Design review of a minibinder against a bacterial methyltransferase domain-containing protein

Target sequence: MPNNQQFKLKTKFIGTRDVHEYRQTIGTWVSELDTVLEIGCEWGTTTVQIAPACSRVVGTDVSANCIDRARREHPECEFAVLDAFDVRAAADLASELDIERFSKIYIDMSGLSGYRSLLDTISLLTMYATVLRPEAIVIKSASLKHFANLCQPWRGHDGVSIKSRRQPAGD

Starting binder sequence: MFENLEKMSMQELVSLFKTMIDMLKETDDLDMKIDLTMGLHAVQKEFEKQYDASEGKDKEAYGKFLELIVELKMYLLSI

The predicted pose of the binder on its target:
């Protein structure tokens, strides 16, 4: 670990391949004390499912039309327009709503193919983990989850101490 | 602060990116964290644009720097 204790990203990242898995995580990763931010909520279908599991949820989407519809269909839930890559706006939203911290963040960014989806995914994880410091981020990214499941770390402290368990040489 | 990225050379963009990473490692200030993380993303997007517009040896060089950008961000996430 190169950064001592002054810069620590303790956020857990939960990769899900599709909307079905994404919603299934609510039963495990959302609790009654959580304040949840959902990014990419569209019409609010997942936001509504998060709401009974936590203290507060705010659904967001870059599309004002999606947010207008979400508010009409789910007047009991909170929604706001937010560009996911504008993390200052996300921080300002917390302040405007008198939220001290989003403890969980759900990210469902639509429509990614090719290598660029992973670049944008890494940017979002970096921004939100660094700035908002949630306990966990649940993200819908088939490519991220699939790739992570295929990986086995090679002999590294940063991966796992597997070589210490398998090798008598004391690695 | 991140104006005119499209006018910057590959080396200037890499240097700026590394500087922002170093600053981000040292700061506890929220406004600075916001500016730096948005800046890292802006530089990445400019690299992607220059990669897309480039050919030949330049395209290979941009590709290597995009790989470096990803590794530096993964480093940040691991700490």
């Amino acid at each position: 670990m190169p950064n001592n204790q002054q810069f620590k990203l303790k956020t857990k990242f939960i990769g899900t391949r599709d909307v079905h898995e994404y919603r299934q995580t609510i039963g495990t990763w959302v609790s009654e004390l959580d304040t949840v931010l959902e990014i990419g909520c569209e019409w609010g279908t997942t936001t509504v499912q998060i709401a009974p599991a936590c203290s507060r949820v705010v659904g967001t989407d870059v599309s004002a039309n999606c947010i207008d519809r979400a508010r009409r269909e789910h007047p009991e839930c909170e929604f706001a327009v937010l560009d996911a890559f504008d993390v200052r706006a996300a921080a300002d939203l917390a302040s405007e709503l008198d939220i001290e911290r989003f403890s969980k963040i759900y990210i469902d960014m639509s429509g990614l193919s090719g290598y660029r989806s992973l670049l944008d995914t890494i940017s979002l994880l970096t921004m939100y983990a660094t700035v908002l410091r949630p306990e966990a981020i649940v993200i819908k990214s088939a490519s991220l989850k699939h790739f992570a499941n295929l990986c086995q770390p090679w002999r590294g402290h940063d991966g796992v101490s597997i070589k210490s368990r398998r090798q008598p040489a004391g690695d | 602060m991140f104006e005119n990225l499209e006018k910057m050379s590959m080396q200037e963009l890499v240097s700026l990116f590394k500087t922002m990473i170093d600053m981000l490692k040292e700061t506890d200030d929220l406004d600075m964290k916001i500016d730096l993380t948005m800046g890292l993303h802006a530089v990445q997007k400019e690299f992607e644009k220059q990669y897309d517009a480039s050919e030949g040896k330049d395209k290979e060089a941009y590709g290597k720097f995009l790989e470096l950008i990803v590794e530096l961000k993964m480093y940040l996430l691991s700490i």

Every structure and outcome here comes from computational prediction, and none has been confirmed by experiment.

1. The first design makes Glu48Val/Ile79Leu in the starting binder, the initial reference. Glu48, on helix 2, forms a salt bridge with target Arg116, touches Leu119 and lies near the like-charged Asp120; the terminal Ile79 grazes target Lys8. This form is predicted to perform on a par with the reference, and the edits are dropped. Its placement on the target is too uncertain to show why.

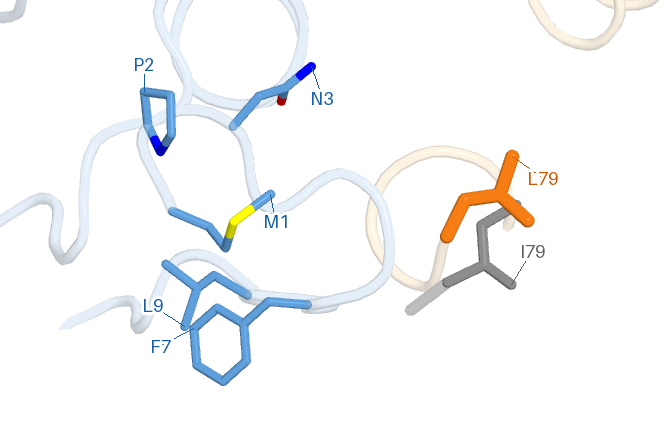
Ile79Leu, with the old side chain in gray, the new one in orange and target residues, including Asn3, Phe7 and Leu9, in blue. The close-ups each come from a single predicted structure, whose polar contacts are dashed; some don't hold up in repeat predictions, and the text doesn't count them.

2. Glu26Asn changes a helix 1 residue that has no consistent contact with the target. The modelled complex is likely no different from that of the reference, which stays. Asn26 makes no lasting contact either, so this charge probably matters little here.

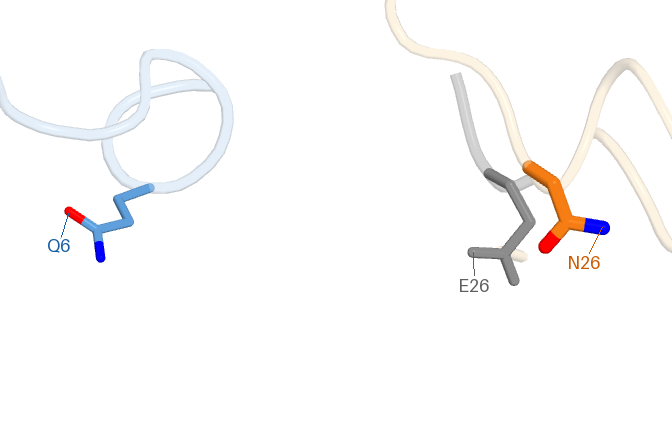
Glu26Asn, shown with target Gln6.

3. Lys25Leu/Ile79Gln replaces a helix 1 lysine with no regular target partner and the terminal isoleucine that grazes target Lys8. With these edits the reference is expected to be outperformed, and this design takes its place. Both new side chains rest against target Phe7, and the Gln79 backbone hydrogen bonds to that of target Leu9. Holding the target's N-terminal loop plausibly helps, though neither edit can be credited alone.

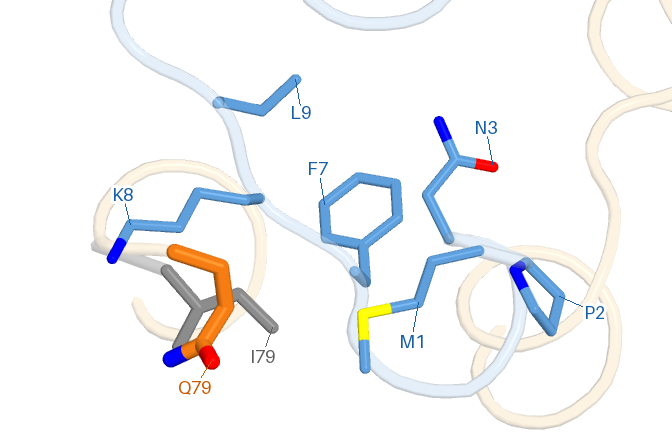
Ile79Gln, shown with target Asn3, Phe7, Lys8 and Leu9.

4. Lys33Asn/Ile34Met alters helix 2, where Lys33 sits near the like-charged target Arg133 and Ile34 lies against target Arg88 and Val131. This form is predicted to perform worse than the reference and is set aside. Asn33 only skims target Thr130, Val131 and Arg133, while Met34 keeps the isoleucine's partners and reaches target Ala91. A flexible methionine may fit less well than a compact, branched isoleucine, but either edit could be responsible.

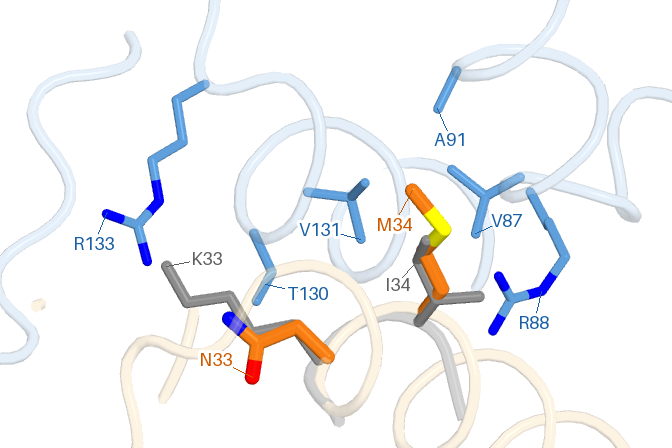
Lys33Asn/Ile34Met, shown with target Arg88, Ala91, Thr130, Val131 and Arg133.

5. Leu24Pro/Leu76Phe changes a helix 1 leucine touching target Thr130 and a helix 3 leucine touching target Phe7. The modelled complex is likely far looser than with the reference, so both leucines stay. No reliable binding arrangement emerges. Proline lacks the amide hydrogen used in helical hydrogen bonds and may disrupt helix 1, although the bulk of Phe76 could also contribute.

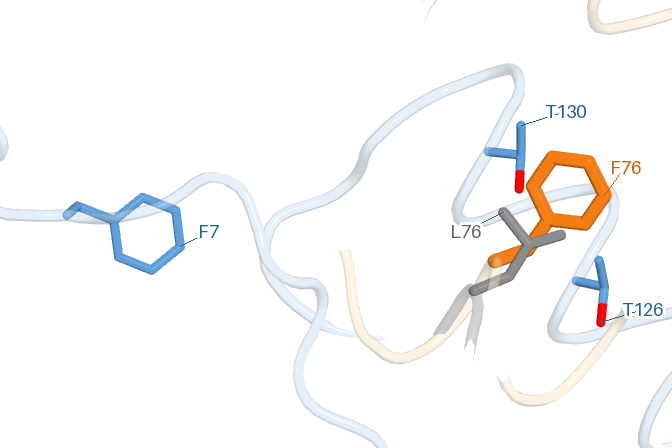
Leu76Phe, shown with target Phe7, Thr126 and Thr130.

6. Asp35Gln removes the charge from a helix 2 residue that forms a salt bridge with target Arg88. With this edit the reference is expected to be matched, and it stays in place. Gln35 only brushes that arginine. The bridge appears dispensable, perhaps because binder Asp31 also pairs with it.

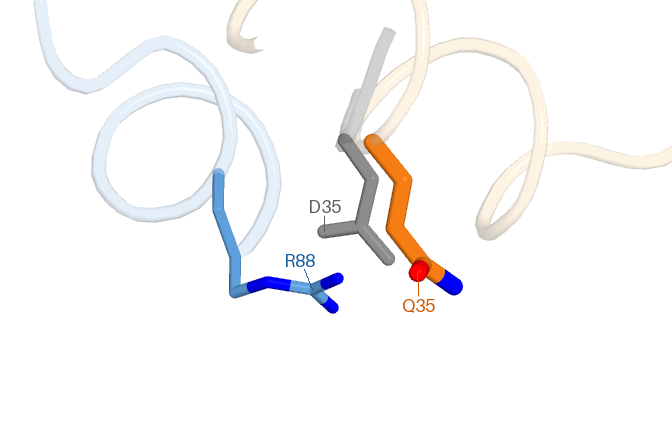
Asp35Gln, shown with target Arg88.

7. Leu76Ile swaps the helix 3 leucine resting on target Phe7 for its isomer. Against the target, this form is predicted to perform better, and it becomes the reference. Ile76 retains target Phe7 and also meets Thr126. Branching closer to the backbone seems to let the same nonpolar volume fit between the target's loop and helix.

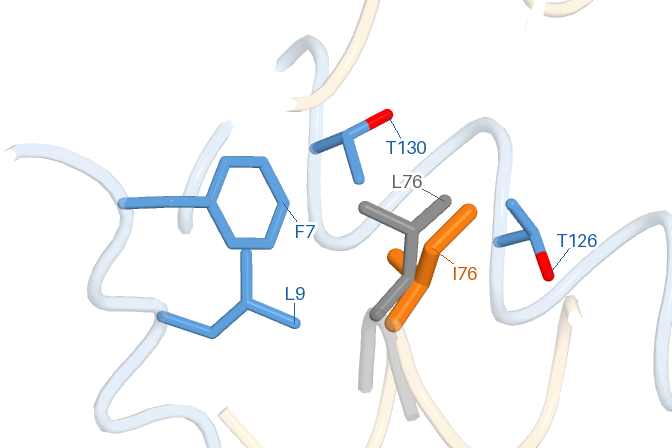
Leu76Ile, shown with target Phe7, Leu9, Thr126 and Thr130.

8. Asp31Glu/Leu77Thr lengthens a helix 2 acid paired with target Arg88 and shortens a helix 3 residue nestled against target Phe13 and Leu125. The complex is computed to be far looser than with the reference, and neither edit is kept. The binder cannot be placed with confidence. A small, polar threonine may cover the hydrophobic patch poorly, but the longer acid could share the blame.

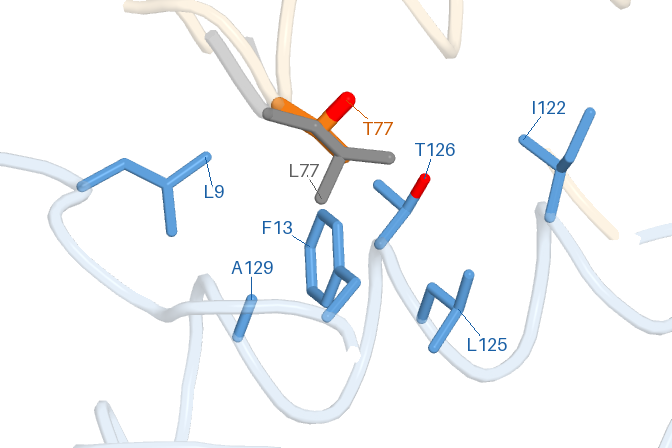
Leu77Thr, shown with target Leu9, Phe13, Ile122 and Leu125.

9. Leu77Trp/Gln79Ile replaces the leucine against target Phe13 and Leu125 and the terminal glutamine against target Phe7. The reference is expected to remain by far the better binder and is retained. Trp77 spreads over target Leu9, Phe13, Ile122 and Leu125 and hydrogen bonds to Thr126, while Ile79 meets target Asn4. Binder Met74 and Ile76 lose target Ile122 and Thr126, respectively. The large indole may displace its neighbours, though its effect cannot be separated from the terminal edit.

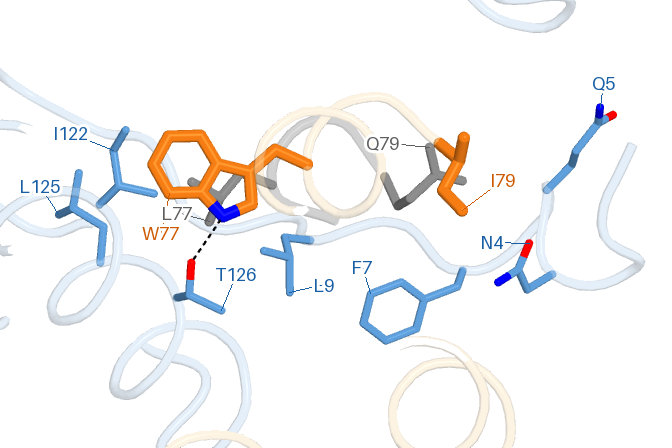
Leu77Trp/Gln79Ile, shown with target Asn4, Phe7, Leu9, Ile122, Leu125 and Thr126.

10. Ile34Phe puts an aromatic ring where isoleucine sits among target Val87, Arg88 and Val131. This form is predicted to perform far worse than the reference, so Ile34 stays. Phe34 keeps those partners and adds target Ala91, so the contacts alone do not explain the drop. As with methionine in design 4, a side chain that reaches farther may suit the site's shape less well.

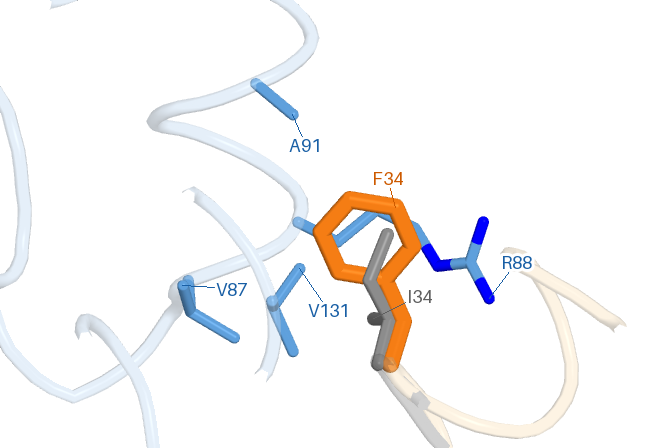
Ile34Phe, shown with target Val87, Arg88, Ala91 and Val131.

11. Lys73Phe/Leu77Lys alters helix 3, where Lys73 lies along target Ile122 and hydrogen bonds to Ser123, and Leu77 covers target Phe13 and Leu125. The modelled complex is likely looser than with the reference, and the edits are discarded. The binder shifts: Phe73 finds no stable partner, Lys77 just reaches target Lys10, and Leu25 leaves target Phe7. The cost of burying a charge at position 77 is a plausible cause, although Phe73 also gives up a hydrogen bond.

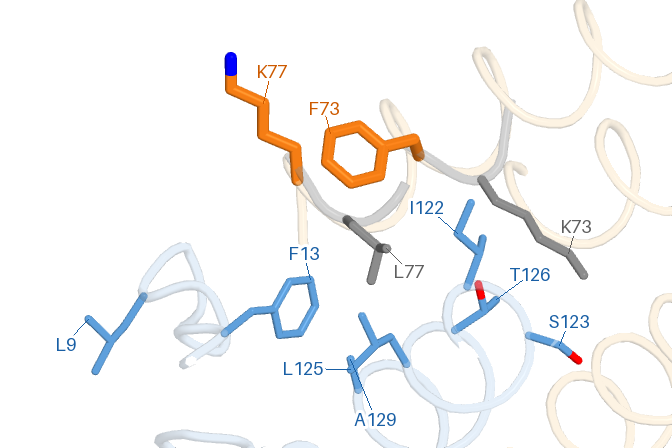
Lys73Phe/Leu77Lys, shown with target Phe13, Ile122, Ser123 and Leu125.

12. Asp31Trp/Gln44Arg changes helix 2, where Asp31 pairs with target Arg88 and Gln44 touches target Leu119 and hydrogen bonds to its backbone. The reference is expected to be much the better binder and stays. The new complex is too uncertain to assign contacts. Losing an acid beside target Arg88 and adding bulk at either site could each be costly.

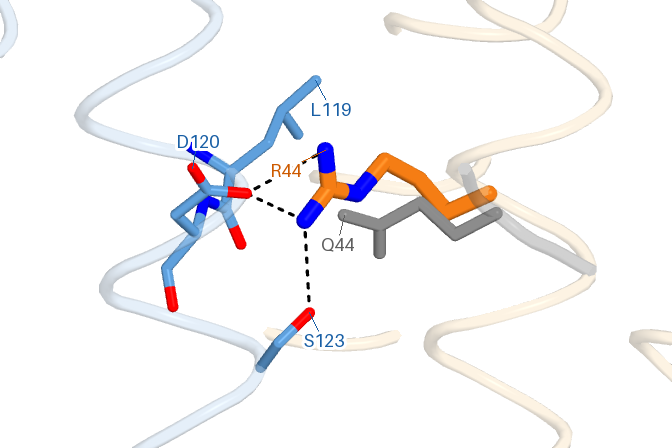
Gln44Arg, shown with target Leu119, Asp120 and Ser123.

13. Glu26Asn/Lys73Tyr replaces Glu26, which now hydrogen bonds to target Asn3, and Lys73, which touches target Ile122 and hydrogen bonds to Ser123. This form is predicted to perform better and becomes the reference. Tyr73 preserves the hydrogen bond while lying across target Leu119, Ile122, Ser123 and Thr126; Asn26 only grazes target Pro2 and Asn3. Binder Leu24 and Lys33 gain contact with target Thr130. Since Glu26Asn alone is neutral in design 2, tyrosine's ring and hydroxyl are the likelier cause, though that comparison uses an earlier reference.

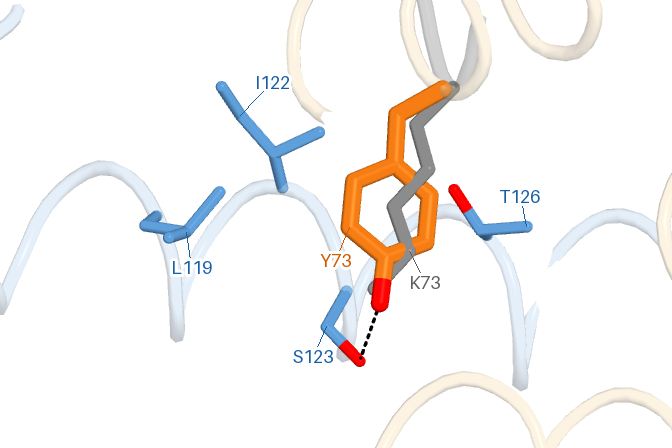
Lys73Tyr, shown with target Leu119, Ile122, Ser123 and Thr126.

14. Asp35Glu/Phe47Leu changes, on helix 2, an acid bridging to target Arg88 and a phenylalanine with no persistent target contact. The modelled complex is likely tighter, and both edits enter the reference. Glu35 keeps the salt bridge and Leu47 also stays off the target, so the contacts do not explain the gain. Better reach to the arginine or altered packing within the binder are both possible.

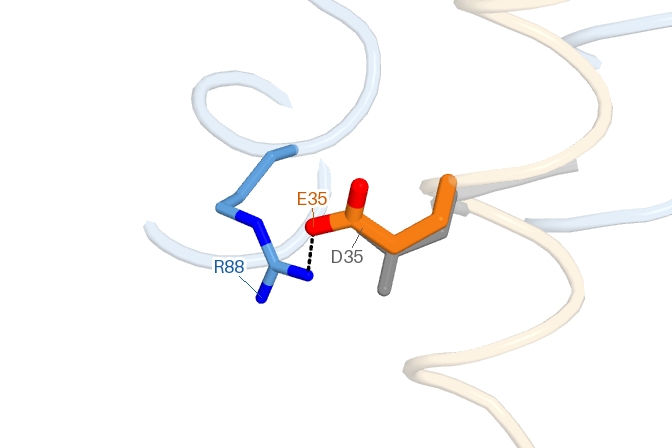
Asp35Glu, shown with target Arg88.

15. Gln44Phe/Tyr75Glu replaces Gln44, which now touches target Leu119 and hydrogen bonds to Asp120, and Tyr75, a helix 3 residue without a regular target partner. The reference is expected to remain the better binder and is kept. Phe44 meets target Leu119, Asp120 and Ser123 without the hydrogen bond, and Glu75 finds no partner. Binder Gln79 also loses its backbone bond to target Leu9. Covering an acid with a nonpolar ring may be unfavorable, or Glu75 may unsettle the binder's C-terminal end.

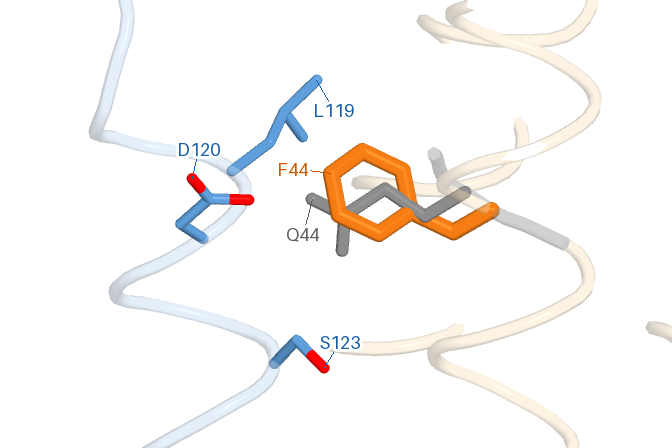
Gln44Phe, shown with target Leu119, Asp120 and Ser123.

16. Leu25Ile/Ile34Asp changes the leucine against target Phe7 and the isoleucine among target Val87, Arg88 and Val131. This form is predicted to perform far worse than the reference and is dropped. It yields no dependable model of the complex. Although aspartate could in principle pair with the arginine, stripping water from a charge between valines is probably costly. An effect of Ile25 cannot be excluded.

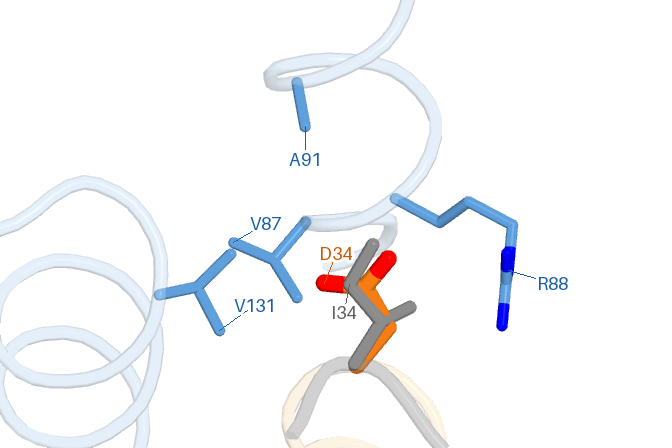
Ile34Asp, shown with target Val87, Arg88, Ala91 and Val131.

17. Leu25Met/Leu77Lys replaces Leu25, against target Phe7, and Leu77, against target Phe13, Leu125 and Thr126. The complex is computed to be far looser than with the reference, which stands. Met25 retains target Phe7 and adds a backbone hydrogen bond to Asn4, but Lys77 holds only target Phe13. Binder Tyr73 and Gln79 lose their hydrogen bonds to target Ser123 and Leu9. Together with design 11, this suggests that the hydrophobic patch tolerates lysine poorly, though neither design isolates it.

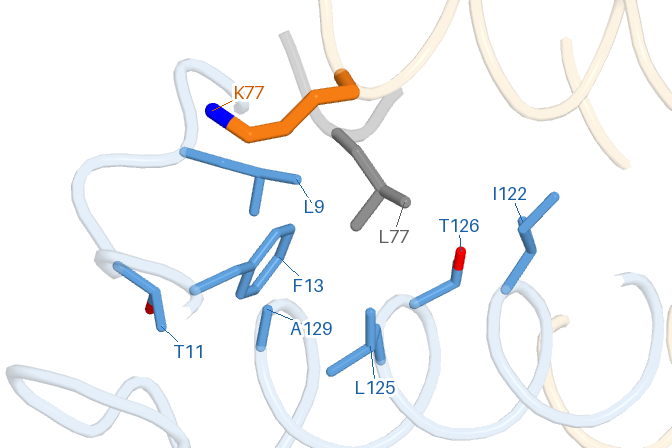
Leu77Lys, shown with target Phe13, Ile122, Leu125 and Thr126.

The best overall is design 14, which carries Lys25Leu/Glu26Asn/Asp35Glu/Phe47Leu/Lys73Tyr/Leu76Ile/Ile79Gln. It is predicted to bind far better than the starting binder, through a confidently modelled interface.

Final binder sequence: MFENLEKMSMQELVSLFKTMIDMLLNTDDLDMKIELTMGLHAVQKELEKQYDASEGKDKEAYGKFLELIVELYMYILSQ

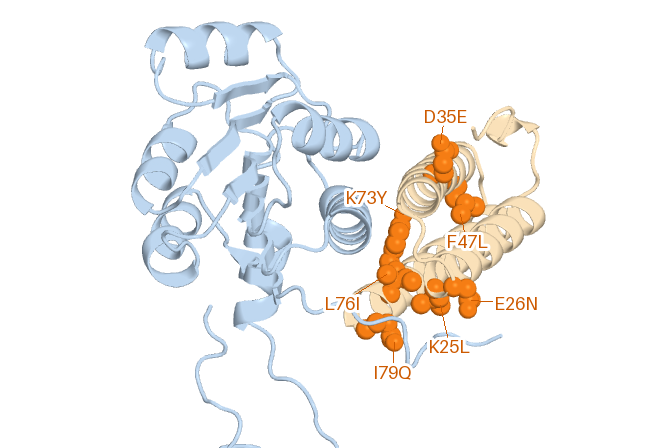
The whole final complex, with the target in pale blue, the binder in pale orange and side chains that differ from the start as orange spheres.

The predictions favor medium-sized, branched aliphatic side chains at the target's nonpolar sites: binder Ile34 against target Val87, Arg88 and Val131, Leu77 against target Phe13 and Leu125, and Ile76 between target Phe7 and Thr126. On evidence from paired edits, they also favor tyrosine at binder position 73, covering target Leu119 and Ile122 while bonding to Ser123, and binder Leu25 and Gln79 holding the target's N-terminal loop.

Along helix 2, the favored design offers Asp31 and Glu35 to target Arg88, though a charge at 35 appears optional, and a neutral, polar Gln44 to target Asp120. Binder Thr37, Met38 and His41 cover the target surface around Phe85, Val87 and Met127, while binder Lys45 and Asp52 pair with target Asp120 and Arg116, respectively; these positions are never edited, so their preferences are untested.

The predictions argue most directly against phenylalanine at binder position 34. From paired edits, they also caution against methionine or aspartate there, threonine, tryptophan or lysine at 77, bulky replacements at 44 and proline within helix 1. Larger side chains can touch more of this target while predicted binding weakens, so a close fit appears to matter more than reach.